User: The target is a DUF4143 domain-containing protein from Sphingobacterium: MQQKFLKTTRVTIKGYVFNGKKHIYLKSLYEINFCHYLNFLLQHKAIQDWEYEPDTFWFENIKRGTNNYLPDFRVLENNGEFTYYEVKGYMDKKSATKIKRMAKYHPDIKLILVDKPVYEDIKKKRGIIKNWGHYLTEKPISV

The starting minibinder has 63 residues: MSDYTEEEVEAVVEIHRRLRRLLKERLALAASIGVPNEAVKAGQSEKEFAEYLRELKEEEEEE

Here is the predicted structure of the unmutated complex.
Amino acid sequence: MQQKFLKTTRVTIKGYVFNGKKHIYLKSLYEINFCHYLNFLLQHKAIQDWEYEPDTFWFENIKRGTNNYLPDFRVLENNGEFTYYEVKGYMDKKSATKIKRMAKYHPDIKLILVDKPVYEDIKKKRGIIKNWGHYLTEKPISV
Amino acid sequence: MSDYTEEEVEAVVEIHRRLRRLLKERLALAASIGVPNEAVKAGQSEKEFAEYLRELKEEEEEE
């Protein structure tokens, strides 16, 4: 099947953001900006640490469709617990299925869905959050 | 980064505190009525959350 797309109307922003330890390749502007928000929280000690996509959760005995879930972010909270954050402007069927399955197969995992209303609340603070909207198109050479 | 006043920092950090409070409240409520709450949809209204819990409870009773 041959696909024809209007390239100028479907640009997905992807790029590198520094998390304090390494440059991470983010796959959407929502994720890029959430990194800047997490970096702000880290700088001001509202959280202890964060990682991008560190843990895949598997759903045993699922043979068709979605058999795993990789949340966007894992945050080490100040009380020493992990909370996972998924940043999502739109909830599609596959994502909703993954999230529902997390409750069944991994009920001890704490997951917050940062949907569009909450993302927009954070965005209202973009004048405060350092580097909002900033990303690099290529990974810097580390020395 | 002398651009940040205490008020500005608090304005951003309070969003995080709100998310943490919501998580705690949602988990506690789900536990009190015996239904799972697999994810906290942070933009979900109180009305939407009540409907979600009712749907979960109805699914359990139909089993």

Where does it sit?

Advisor: All structures and binding changes here are computed, not measured. The binder's first helix lies against target Y37, F40, I122, K125 and I128. Its short strand pairs with the backbone of target L111 and L113, and its second helix reaches target K100.

User: Each trial alters the parent sequence, the best binder so far. Is binding gained or reduced with P36F?

Advisor: Greatly reduced, in the prediction. Binder loop residue P36 only grazes target A103, and the variant cannot be placed reliably, so contacts offer no explanation. Proline's rigidity may shape the loop.

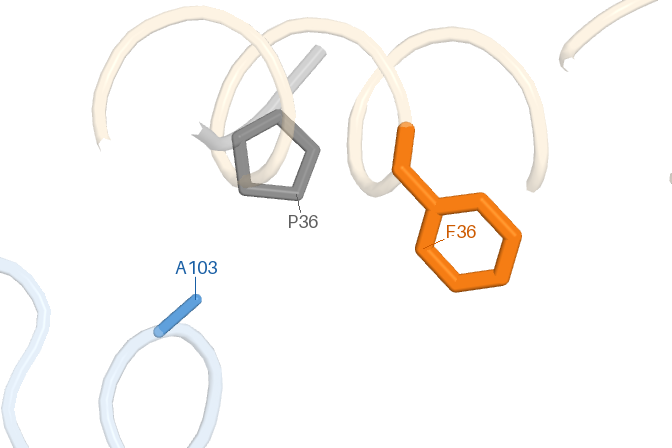
P36F overlaid on the parent's pose near target A103, with the old side chain gray, the new orange and target residues blue. Each close-up shows one of several predicted models, with close polar atoms joined by dashes; a bond that most other predictions lack is treated as absent in the text.

User: Predict the outcome of R20Y+P36F+A39E on complex formation.

Advisor: It is predicted to be strongly disfavoured. Binder R20 originally forms a salt bridge with target E77, and binder A39 touches target L111, but no dependable pose emerges afterwards. P36F alone could account for that.

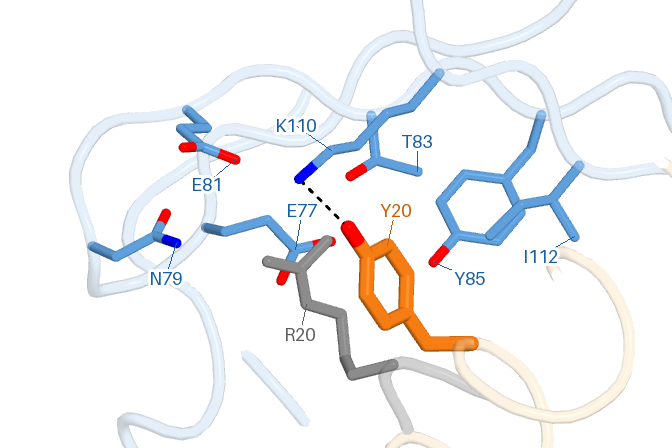
R20Y near target E77, T83 and Y85.

User: How does A11S+E38R+A50L look for binding?

Advisor: Promising: predicted binding improves, making this the parent sequence. Binder loop position 38 leaves target A103 for P107, D108 and K110, hydrogen bonding to the target backbone at P107 and L111. Binder S11 only brushes target K125, and binder L50 makes no lasting contact. R38 plausibly helps, though it is not tested alone.

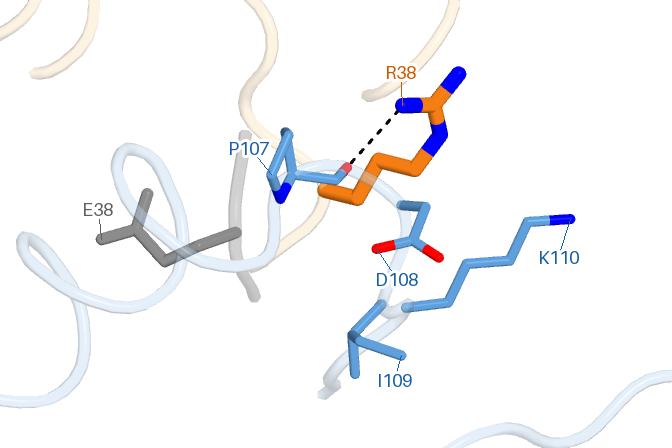
E38R near target P107, D108 and K110, with the old binder overlaid on the new pose.

User: Does V9S+L27F+K41R+E55P leave binding intact?

Advisor: No, it impairs predicted binding. Serine largely gives up valine's packing against target F40 and H44, while proline removes a salt bridge to target K100 and may distort the second helix. Binder F27 still touches target K110, and binder R41 gains a salt bridge to target D115, apparently without compensating.

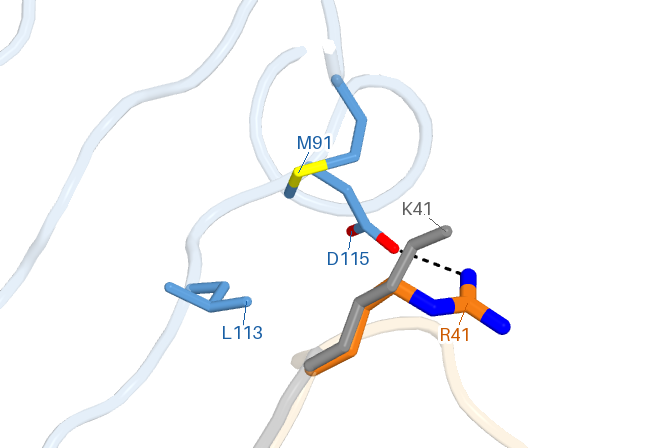
K41R beside target M91, L113 and D115.

User: Is the binder worse than the parent sequence after Y4F+E8I+K41R+G43P?

Advisor: Yes, it is predicted to bind far worse. Binder position 4 lets go of target G127 and I128, although position 8 keeps its contact. Binder R41 scarcely reaches target D115, and the backbone hydrogen bond from binder position 43 disappears, perhaps because proline has no amide hydrogen.

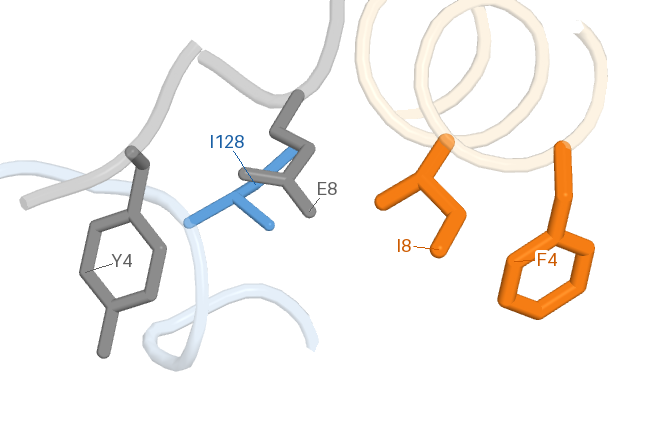
Y4F+E8I near target I128, with the old binder overlaid on the new pose.

User: Is binding gained or reduced with R38A+A39E+K41F+Y52F?

Advisor: Reduced, as modelled. Alanine loses binder R38's contacts, while binder F41 takes up backbone pairing with target L111 and L113, suggesting that the strand slips. Binder E39 gains a salt bridge to target K110, and binder F52 packs more widely around target K100, without rescuing the variant.

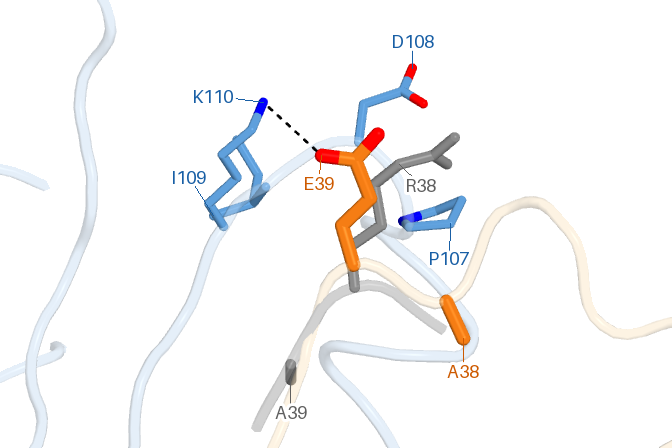
R38A+A39E near target P107 and K110, with the old binder overlaid on the new pose.

User: Predict the outcome of Y4F+R18G+L19D on complex formation.

Advisor: It is predicted to be heavily disfavoured. Binder F4 keeps its packing but loses a hydrogen bond. In the first helix, glycine removes the salt bridge to target D121, and aspartate abandons target V118. A charge probably suits that hydrophobic patch poorly.

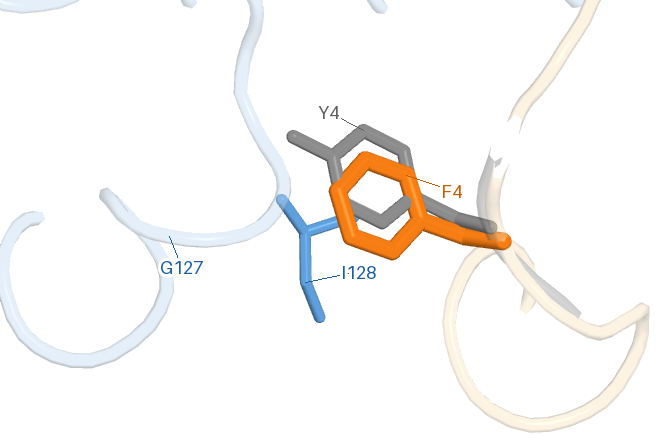
Y4F beside target G127 and I128.

User: How does Y4W+V9I+I15V+H16F look?

Advisor: Unremarkable, with predicted binding about unchanged, so the parent sequence stays. Binder W4 and I9 keep similar contacts, while V15 loses target I122. Binder F16 trades a hydrogen bond to target E77 for packing against target Y37 and Y85, so gains and losses may cancel.

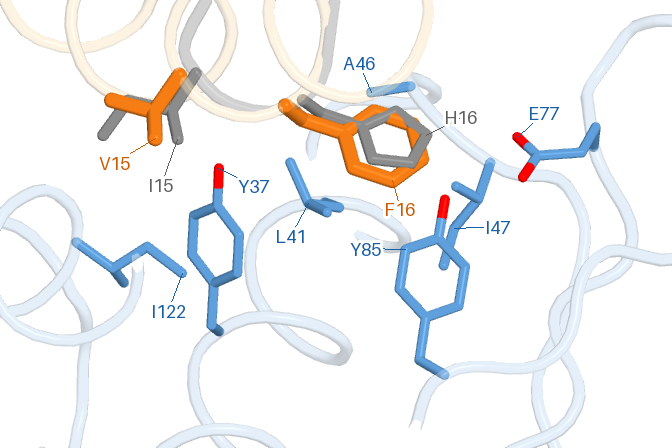
I15V+H16F among target Y37, E77, Y85 and I122.

User: Does I15V+L23I+L27V+N37H leave binding intact?

Advisor: Yes, essentially untouched in the prediction, and it is not carried forward. Binder I23 still meets target K110 and I112, and binder H37 still meets target A103. The shorter valines lose contact with target I122 and K110, which seems tolerable in this combination.

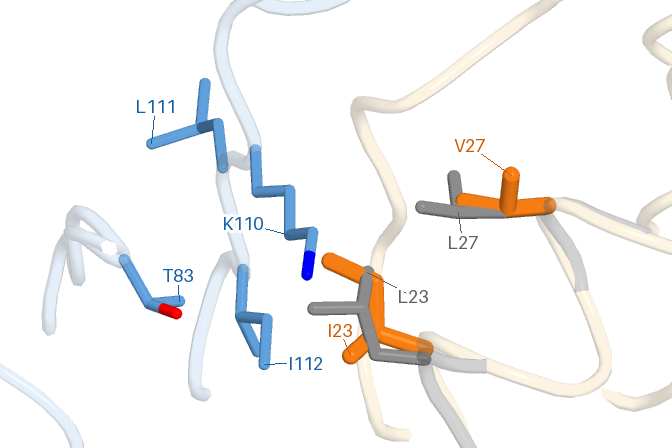
L23I+L27V near target K110 and I112.

User: Is the binder worse after R20V?

Advisor: No, it is predicted to bind better and becomes the parent sequence. This first-helix position gives up a salt bridge to target E77 and a hydrogen bond to target T83, leaving only glancing contacts. Those losses do not explain the gain; possibly arginine is costly to accommodate here.

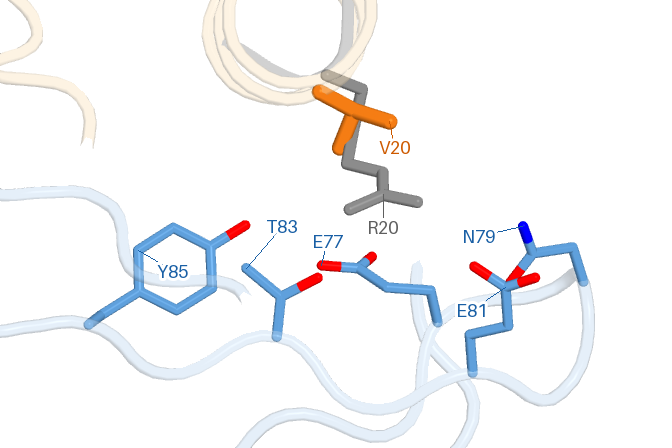
R20V near target E77, T83 and Y85.

User: Is binding gained or reduced with L19I?

Advisor: Predicted binding is reduced. Isoleucine keeps leucine's contact with target V118 and adds target I112, so local contacts give no clear reason. Branching close to the backbone may fit this helix position less well.

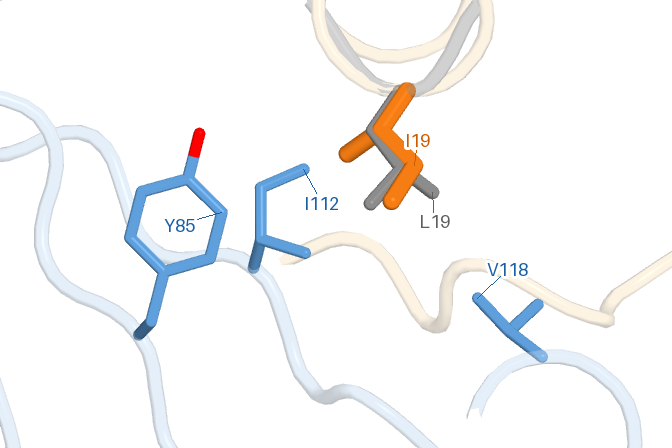
L19I among target Y85, I112 and V118.

User: Predict the outcome of V9L+A39E+V40I on complex formation.

Advisor: It is predicted to be disfavoured. Binder L9 packs as valine does. In the strand, E39 moves from target L111 to I99, and binder I40 gains target I112 but loses backbone pairing with target L111. Glutamate among hydrophobic neighbours may unsettle the strand.

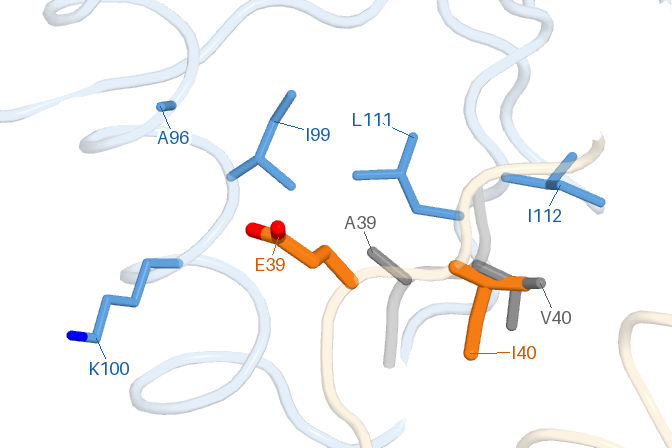
A39E+V40I near target I99, L111 and I112.

User: How does V12W+V13Y+A42F look?

Advisor: Very poor; predicted binding deteriorates sharply, with no trustworthy pose. In the parent sequence, V12 nestles among target Y37, F40 and I128, binder V13 meets target A46, and binder A42 meets target V118. Large aromatics probably overfill at least one site.

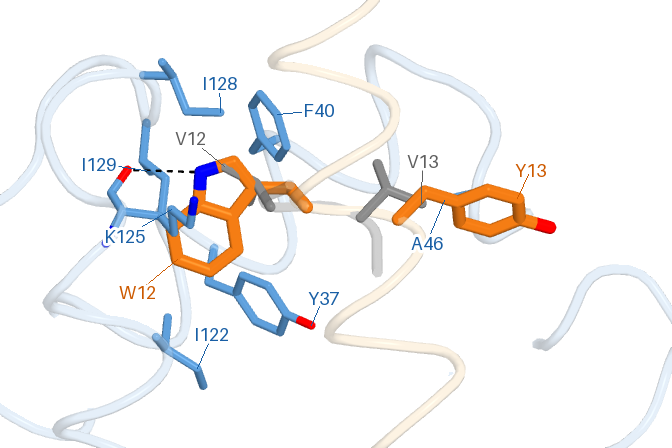
V12W+V13Y near target Y37, F40, A46 and I128.

User: Does L27I+A39T+V40I+A42G leave binding intact?

Advisor: Yes, and it improves predicted binding, becoming the parent sequence. Binder T39 adds target I99 while keeping target L111, and binder I40 adds target I112 with its backbone pairing preserved. Both are beta-branched, which generally suits strands. Binder I27 retains target K110, and G42 loses target V118 but keeps its backbone bond. No single substitution can take the credit.

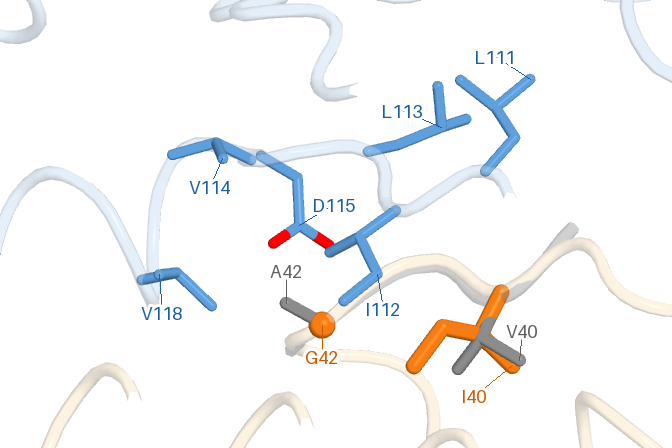
V40I+A42G along target L111, I112, L113 and V118.

User: Is the binder worse after L19W+I40Y+G42N?

Advisor: Yes, it is expected to bind far worse. The pose shifts, binder positions 40 and 42 lose their backbone pairing, and the tyrosine lies against target M91 and A96 instead. Binder W19 keeps target V118 but loses target I112. Added bulk may pry the strand away.

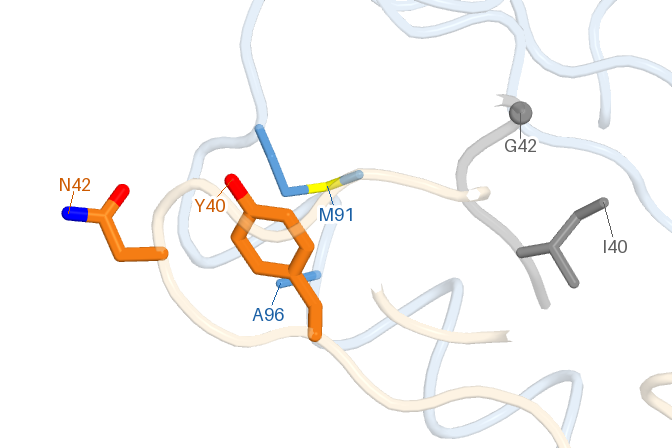
I40Y+G42N with target M91 and A96, the old binder overlaid on the new pose.

User: Is binding gained or reduced with I15W?

Advisor: Predicted binding is greatly reduced. Binder I15, in the first helix, rests against target D121 and I122, whereas the variant has no reliable placement. Since valine is tolerated in combinations, tryptophan is probably too large.

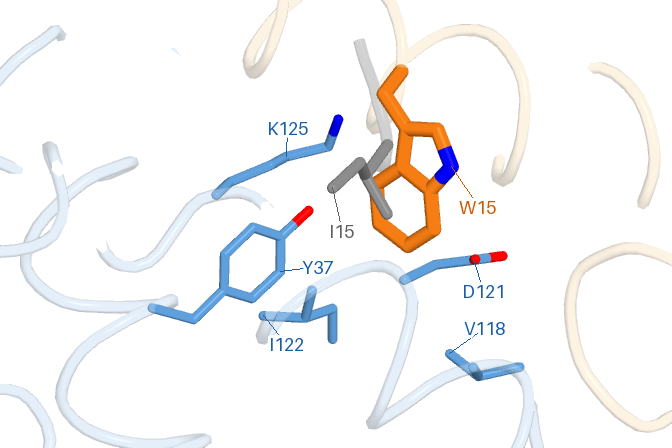
I15W near target D121, I122 and K125.

User: Which design comes out best overall?

Advisor: The one carrying A11S+R20V+L27I+E38R+A39T+V40I+A42G+A50L, predicted to bind far better than the start, with a confidently modelled interface: MSDYTEEEVESVVEIHRRLVRLLKERIALAASIGVPNRTIKGGQSEKEFLEYLRELKEEEEEE

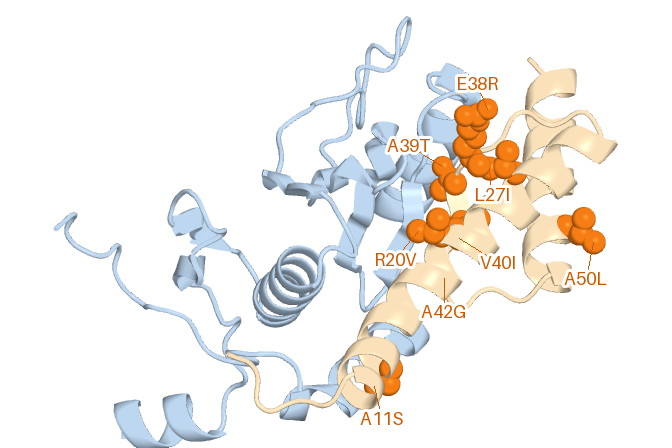
The final complex, with the target pale blue, the binder pale orange and substituted side chains as orange spheres.

User: What does this target want from a binder?

Advisor: The predictions favour a helix with moderately sized hydrophobic side chains: binder V9 and V12 against target F40, binder I15 against target I122, and binder L19 against target I112 and V118. Binder position 16 appears to accept histidine or phenylalanine, and position 20 does better with valine than arginine.

They also favour a strand paired with target L111 and L113. Binder R38, beta-branched T39 and I40, and small G42 provide this, although their support comes from combined substitutions. Binder E55 and E59 complement target K100.

On the binder, the predictions argue directly against tryptophan at 15, isoleucine at 19 and phenylalanine at 36. More tentatively, they discourage acidic residues at 19 and 39, prolines at 43 and 55, and bulky aromatics at 12, 13, 40 and 42.